Mutations in a minibinder designed against a DUF2383 domain-containing protein

The target was a DUF2383 domain-containing protein. Its site was a largely helical surface, with a hydrophobic strip bordered by charged side chains.

Target sequence: MSQDEKVAKELVETLRDGERGFTSAAEKLRDSDHPEWATLLQRLAQQRKDFSREIIDLGHEYGDDVDESGSVAASLHRGWMSLKDALTGDDADKVLEAALTGEDHAVSEYEKALEADLSAGFHEVVSRQHAAVVAARGEVKALQAAG

Starting sequence of the 94-residue, four-helix binder: SLKIRRKIERVKRAIAEFREAKKALQEASEDERDDIIKELKKILREEKSEDTRRKLKIVIKDFEEDFEKGVKALIRVIDYEISKLEALLKELQN

Here is the predicted structure of the unmutated complex.
């Protein structure tokens, strides 16, 4: 009946991509003209880590293991994401553009999740995280406009 | 410099992740075929290299025909990516 487990797995993947992407962006910008941007991006990386943990912990309360980091598809995903990260340059404009593209994807994934048939408790968590992800995208856009 | 050290770390991570993906593929079961195809299609949509796009299309077709053929074809693509990353790593360390 509820789609909680399926949606949780998809969001955990999205959140881990976000954590890794923001961590990399912060490292790339630390040596730029904008080291204060790196501080913001690292805070957003921590937020995504905390969000994925929250969803994983909620899945355990339902008796579900929603962490699919061990699957073959997940390993392929990490391989290509790591390749893209290694090949992306350290130019601040390109780093922020990549971060915004990732955030557009994250917002889209949360919007799809909110359209699914979720239990009330899970829906509340997803709705709160969605608002935070949208706000984070706005913060990154503000950095881009300031540069 | 610190920027070069961090790029070296990212290249090493990519190699390690691809090695883990290769290991996972070598142990993969046919039950994972549809999930693997779905992921390859996601990768293909974002891939800009026409050569890599062509290779991934062939891999997807191979998976649709014969799971073991698809696994072998994908491992060859992964080995090629690892080889390019190892060459880049050697260049960065010089």
């Amino acid at each position: 009946m509820s789609q909680d487990e399926k949606v949780a797995k998809e969001l955990v993947e999205t959140l881990r991509d976000g954590e890794r992407g923001f961590t990399s962006a912060a490292e790339k910008l630390r040596d730029s003209d904008h080291p204060e941007w790196a501080t913001l991006l690292q805070r957003l990386a921590q937020q995504r880590k905390d969000f994925s943990r929250e969803i994983i912990d909620l899945g355990h309360e339902y008796g579900d293991d929603v962490d699919e980091s061990g699957s073959v598809a997940a390993s392929l995903h990490r391989g290509w994401m790591s390749l893209k990260d290694a090949l992306t340059g350290d130019d601040a404009d390109k780093v922020l553009e990549a971060a915004l593209t990732g955030e557009d994807h994250a917002v889209s994934e949360y919007e799809k999740a909110l359209e699914a048939d979720l239990s009330a408790g899970f829906h509340e968590v997803v709705s709160r995280q969605h608002a935070a992800v949208v706000a984070a995208r706005g913060e990154v856009k503000a950095l881009q406009a300031a540069g | 410099s610190l920027k070069i050290r961090r790029k070296i770390e990212r290249v090493k991570r990519a190699i390690a992740e691809f090695r883990e993906a290769k290991k996972a593929l070598q142990e993969a079961s046919e039950d994972e075929r549809d999930d693997i195809i779905k992921e390859l299609k996601k990768i293909l949509r974002e891939e800009k290299s026409e050569d890599t796009r062509r290779k991934l299309k062939i891999v997807i077709k191979d998976f649709e025909e014969d799971f073991e053929k698809g696994v072998k074809a994908l491992i060859r693509v992964i080995d090629y990516e690892i080889s390019k990353l190892e060459a880049l790593l050697k260049e960065l360390q010089n």

All structures and outcomes below are computational predictions, not laboratory measurements. Initially, binder helix 1 ran along the target from Val72 to Asp90, helix 2 lay near target Glu13 and His77, and helices 3 and 4 helped cover target Trp80. Each mutant was compared with the parent, the best design up to that point, and only improvements were carried forward.

Carrying tyrosine in place of Arg10 in helix 1, the binder was predicted to bind more weakly than the parent. Tyrosine still lay against target Asp85 and Ala86, but a hydrogen bond replaced the salt bridge to Asp90, probably a poor exchange at this acidic patch.

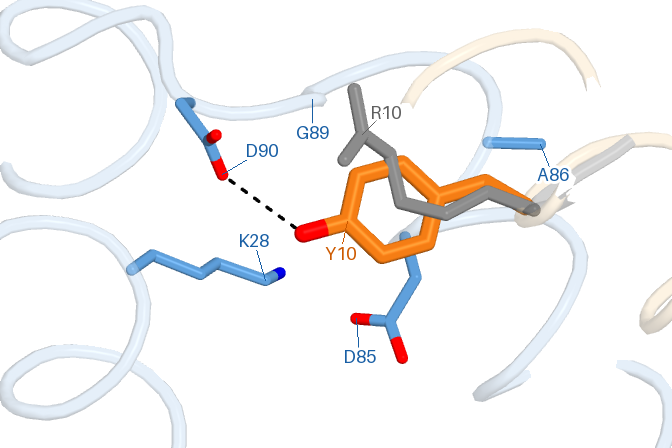
Tyrosine (orange) in place of Arg10 (gray, superimposed), with target Lys28, Asp85, Ala86 and Asp90 (blue). In every panel, a dashed line is a polar contact in that particular model; only those that persist from model to model count as bonds in the text.

Arginine, histidine and glutamine in place of Ala14, Glu17 and Leu88, respectively, brought a large predicted loss in complex formation. The binder shifted: Arg14 reached target Leu83 and Lys84, His17 lacked the salt bridge to target Arg78, and Gln88 in helix 4 made no consistent contact. No one mutation could be blamed.

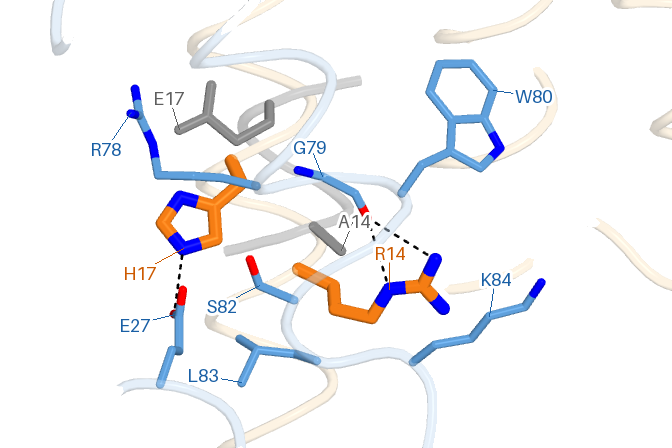
Histidine and arginine in place of Glu17 and Ala14, with target Glu27, Arg78, Gly79 and Leu83.

When the binder took on histidine in place of Glu46 in helix 2, predicted binding was about unchanged. A salt bridge to target Lys84 gave way to contact with Thr101 and a hydrogen bond to Asp104, which may have compensated. Glu46 was retained.

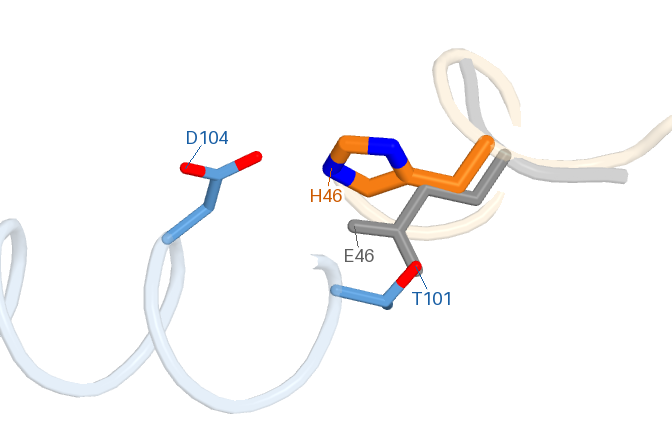
Histidine in place of Glu46, superimposed, with target Thr101 and Asp104.

With isoleucine, arginine and valine in place of Lys7, Glu17 and Glu81, the modelled interaction was weaker. Arg17 set a positive charge beside target Arg78, plausibly turning attraction into repulsion. Ile7 remained peripheral and Val81 met target Leu83, but binder Val77 and Ile78 lost touch with target Trp80.

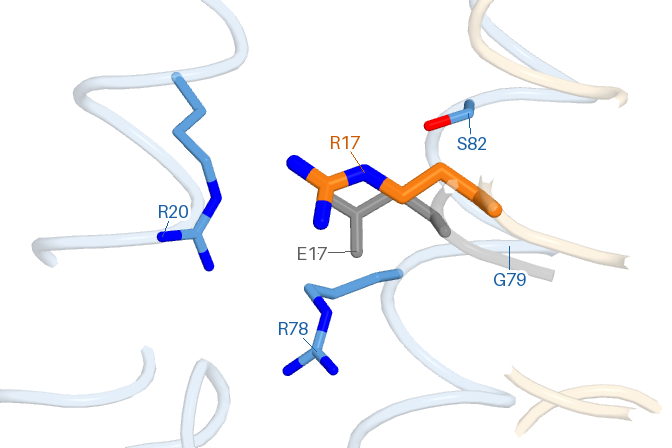
Arginine in place of Glu17, with target Arg20, Arg78 and Ser82.

Lysine in place of Arg10 led to a computed loss in complex formation. It kept the charge and the contacts with target Asp85 and Ala86, but not the bridge to Asp90, suggesting that arginine's reach or broad guanidinium group mattered.

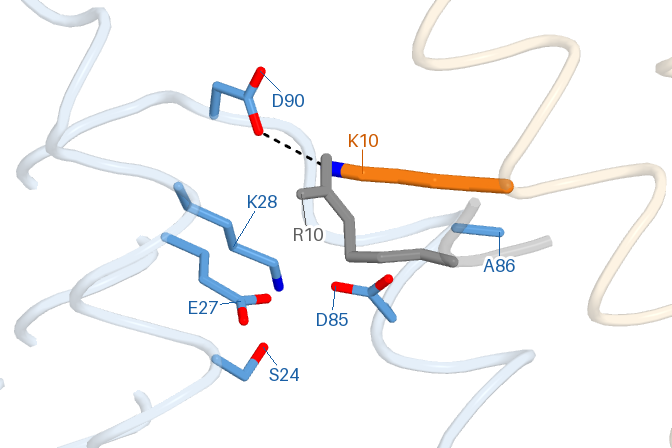
Lysine in place of Arg10, with target Lys28, Asp85, Ala86 and Asp90.

Once the binder had arginine in place of Glu39 in helix 2, predicted binding improved. Glutamate had sat near the like charge of target Glu13. Arginine formed a salt bridge there while preserving contact with target Ala73 and a hydrogen bond to His77, so charge complementarity probably explained the gain. This mutant became the parent.

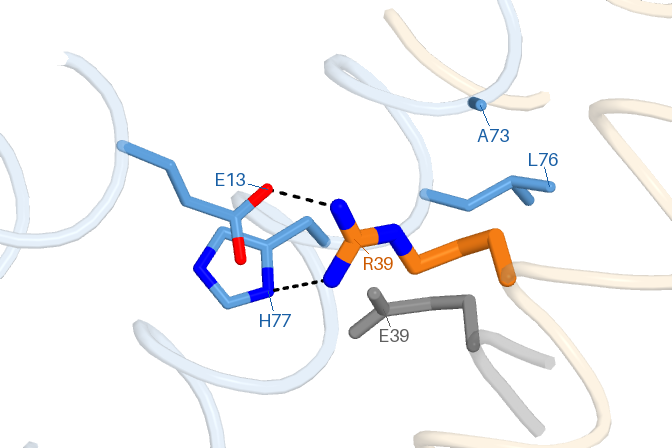
Arginine in place of Glu39, with target Glu13, Ala73 and His77.

Carrying tryptophan, isoleucine and arginine in place of Lys3, Ala14 and Leu74, the binder was predicted to bind far more weakly and could not be placed reliably. Ala14 had rested against target Ser82, and Leu74 in helix 4 against target Leu76, so crowding or a buried charge may have contributed.

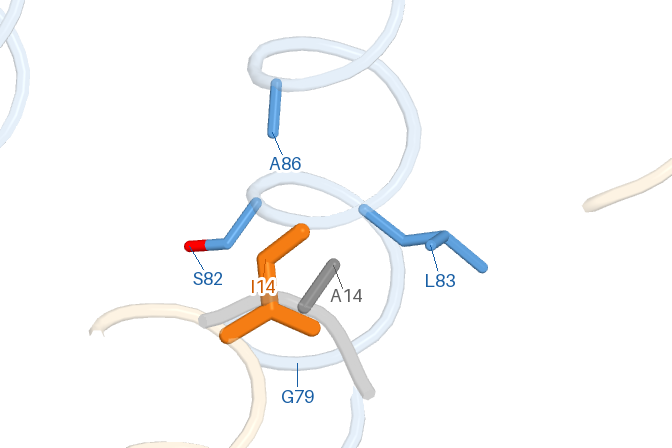
Isoleucine in place of Ala14, with target Gly79, Ser82 and Leu83.

For tryptophan in place of Arg10, the predicted consequence was a large loss of binding. The ring touched target Lys28, Ala86 and Gly89, but no longer Asp85. A bulky, neutral group apparently suited this acidic patch poorly, although the contacts did not explain the size of the loss.

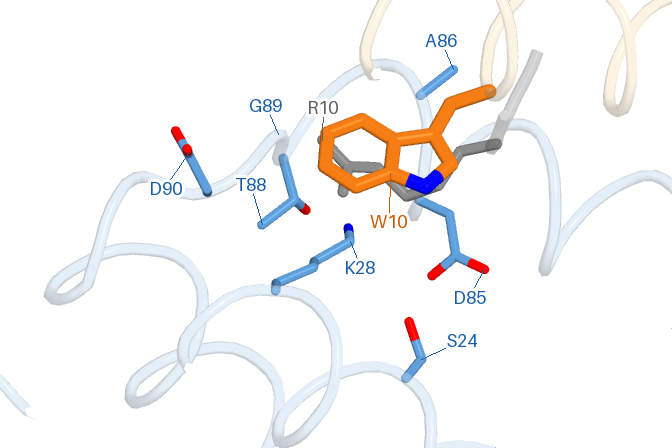
Tryptophan in place of Arg10, with target Lys28, Asp85, Ala86 and Gly89.

When the binder took on aspartate, leucine and glutamate in place of Glu17, Phe18 and Arg39, computed binding declined. The shorter Asp17 missed target Arg78, Leu18 lacked phenylalanine's contact with target Trp80, and Glu39 again faced target Glu13. Only the exchange at position 39 had been compared alone, and that comparison favored arginine.

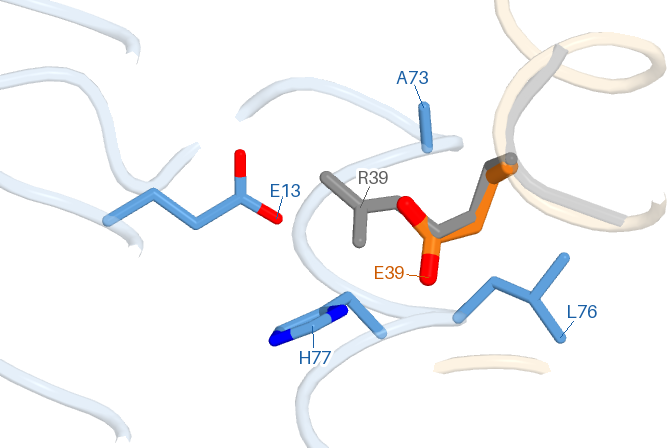
Glutamate in place of Arg39, superimposed, with target Glu13, Leu76 and His77.

With glycine, arginine and isoleucine in place of Ala21, Glu32 and Leu74, the modelled interaction was stronger. Position 74 switched from target Leu76 to Trp80, Gly21 only grazed target Ser75 and Leu76, and Arg32 left target Val72. Binder Ala28 and Leu40 gained contact with target Val72 and Leu76, respectively. The helices may have settled better over the hydrophobic strip, but the contributions could not be separated. All three mutations passed into the parent.

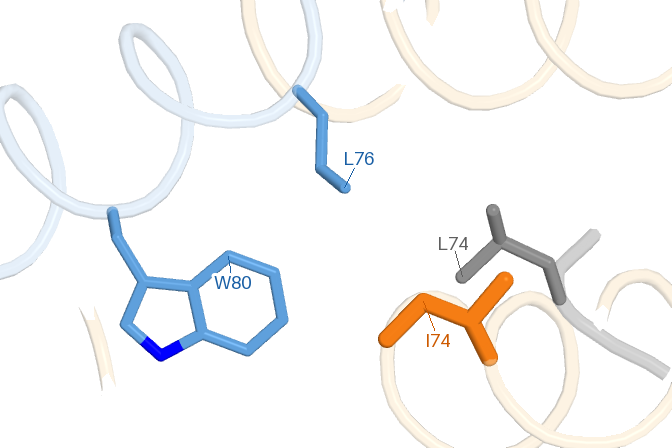
Isoleucine in place of Leu74, with target Leu76 and Trp80.

Asparagine, tyrosine and threonine in place of Arg13, Phe18 and Arg39 produced a large predicted loss, with no dependable model of the complex. In the parent, the arginines had paired with target Asp85 and Glu13, and Phe18 had covered target Gly79, Trp80 and Leu83. Lost charges or a hydroxyl in nonpolar surroundings could have been responsible.

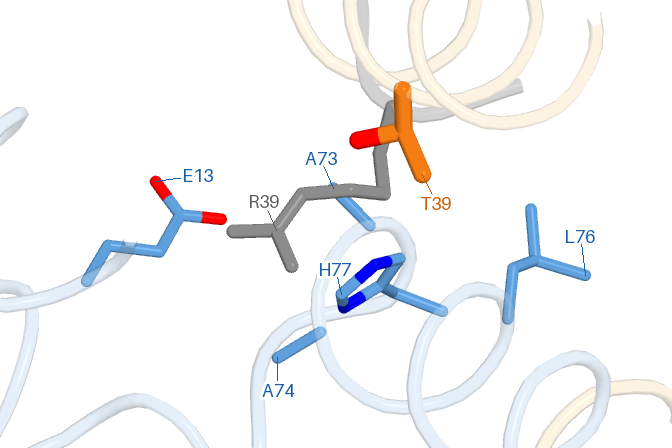
Threonine in place of Arg39, with target Glu13, Ala73 and His77.

Given arginine in place of Leu85 in helix 4, the binder lost much of its predicted affinity, and its placement became uncertain. Leucine had lain against target Leu83, a hydrophobic contact that a charged side chain probably could not sustain.

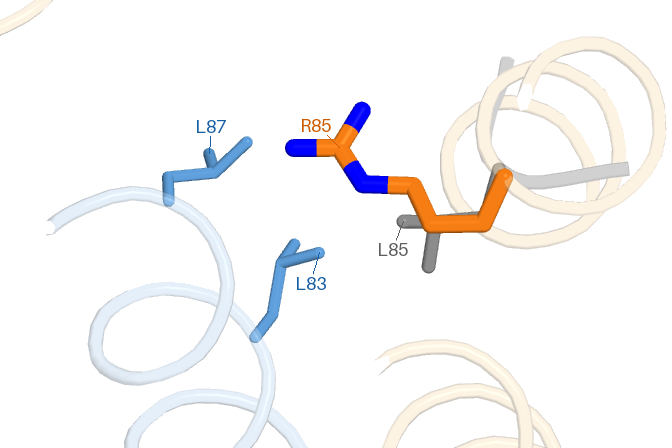
Arginine in place of Leu85, with target Leu83 and Leu87.

Carrying leucine in place of Thr52 in helix 3, the binder formed a weaker predicted interaction. Leucine pressed against target Trp80, which threonine had scarcely reached, but binder Ile78 lost that ring and Arg39 lost target Ala74. The added bulk may have disturbed existing packing.

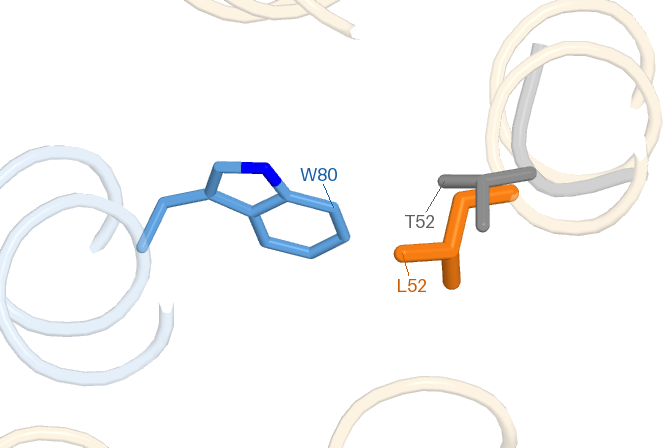
Leucine in place of Thr52, with target Trp80.

For tyrosine, leucine and glutamate in place of Lys7, Arg10 and Lys42, the computed consequence was a large loss, without a reliable binding orientation. Arg10 had bridged to target Asp90, and Lys42 in helix 2 to target Glu13 and Asp17. Removing one charge and reversing the other plausibly disrupted both regions.

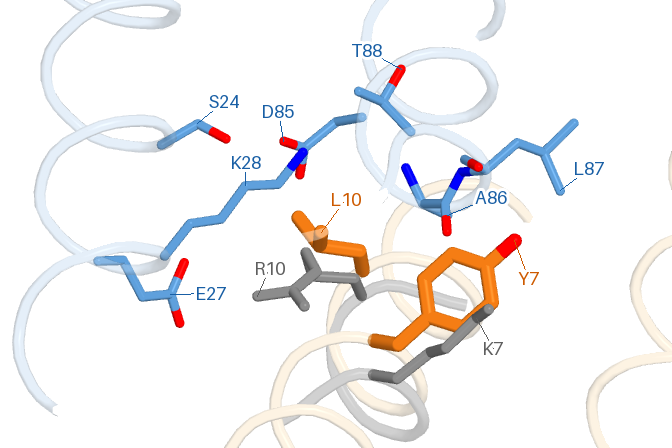
Leucine and tyrosine in place of Arg10 and Lys7, overlaid on the parent complex, with target Lys28, Asp85 and Ala86.

When the binder took on methionine in place of both Arg13 and Asp35, and phenylalanine in place of Val77, predicted binding fell sharply. Met35 reached target Ser71, but Met13 could not pair with target Asp85, and Phe77 lacked valine's contact with target Trp80. Binder Arg39 also lost its hydrogen bond to target His77. Any of these losses could have mattered.

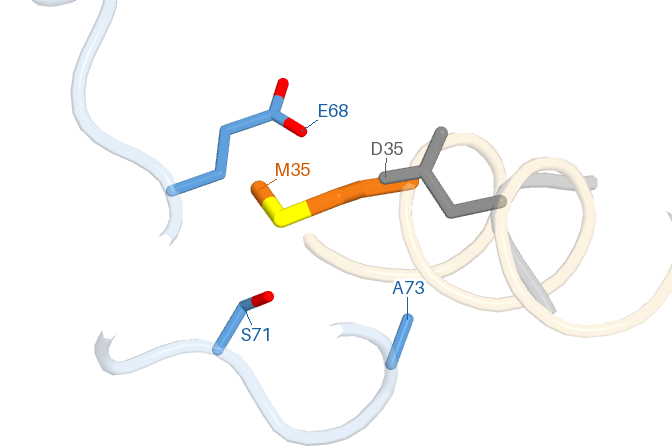
Methionine in place of Asp35, with target Glu68, Ser71 and Ala73.

With lysine in place of Glu47, in the loop after helix 2, the modelled interaction was weaker. Lysine rested on target Trp80, which glutamate had only brushed. The contacts offered no clear explanation.

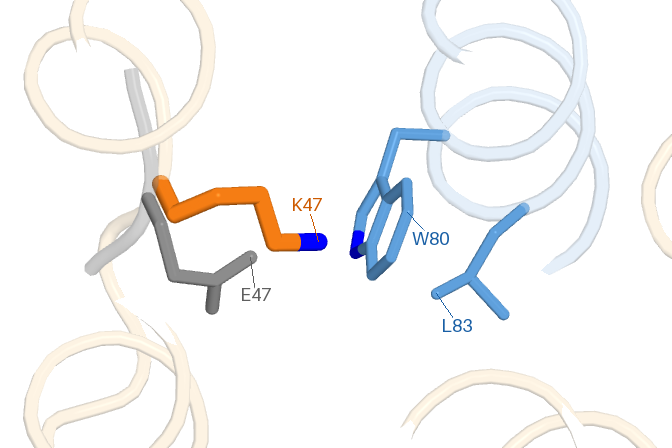
Lysine in place of Glu47, with target Trp80 and Leu83.

The best design carried glycine, arginine, arginine and isoleucine in place of Ala21, Glu32, Glu39 and Leu74. Its interface was modelled with confidence, and it was predicted to bind far better than the starting design.

Final sequence: SLKIRRKIERVKRAIAEFREGKKALQEASEDRRDDIIKRLKKILREEKSEDTRRKLKIVIKDFEEDFEKGVKAIIRVIDYEISKLEALLKELQN

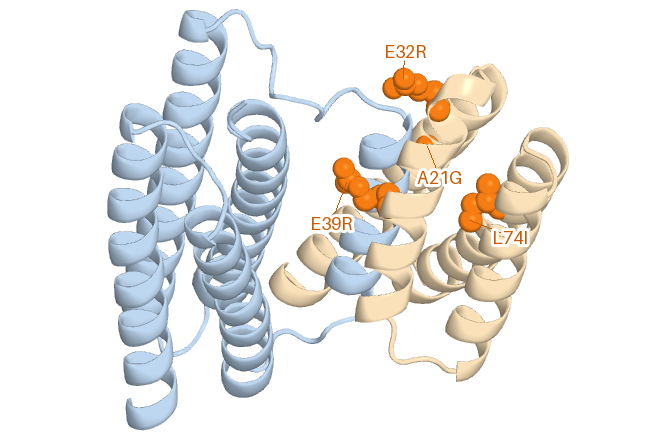
The whole final complex, with the target pale blue, the binder pale orange and side chains that differ from the start as orange spheres.

Overall, the predictions favored a close-fitting nonpolar center. Binder Phe18, Ile43, Leu56, Ile74, Val77 and Ile78 surrounded target Trp80, Leu85 met target Leu83, and alanines and other aliphatic residues covered target Val72 and Leu76. Gly21, Arg32 and Ile74 were supported only as a set.

Around that center, the predictions favored complementary charges, most clearly binder Arg39 opposite target Glu13, and Arg10 near target Asp85 and Asp90, where even lysine fell short. Combined mutations also suggested keeping binder Glu17 opposite target Arg78, Arg13 opposite target Asp85, and Lys42 opposite target Glu13 and Asp17. The predictions argued against like charges across the interface and, on the binder, against aromatic rings at position 10, arginine at 85, extra bulk at 52 and lysine at 47.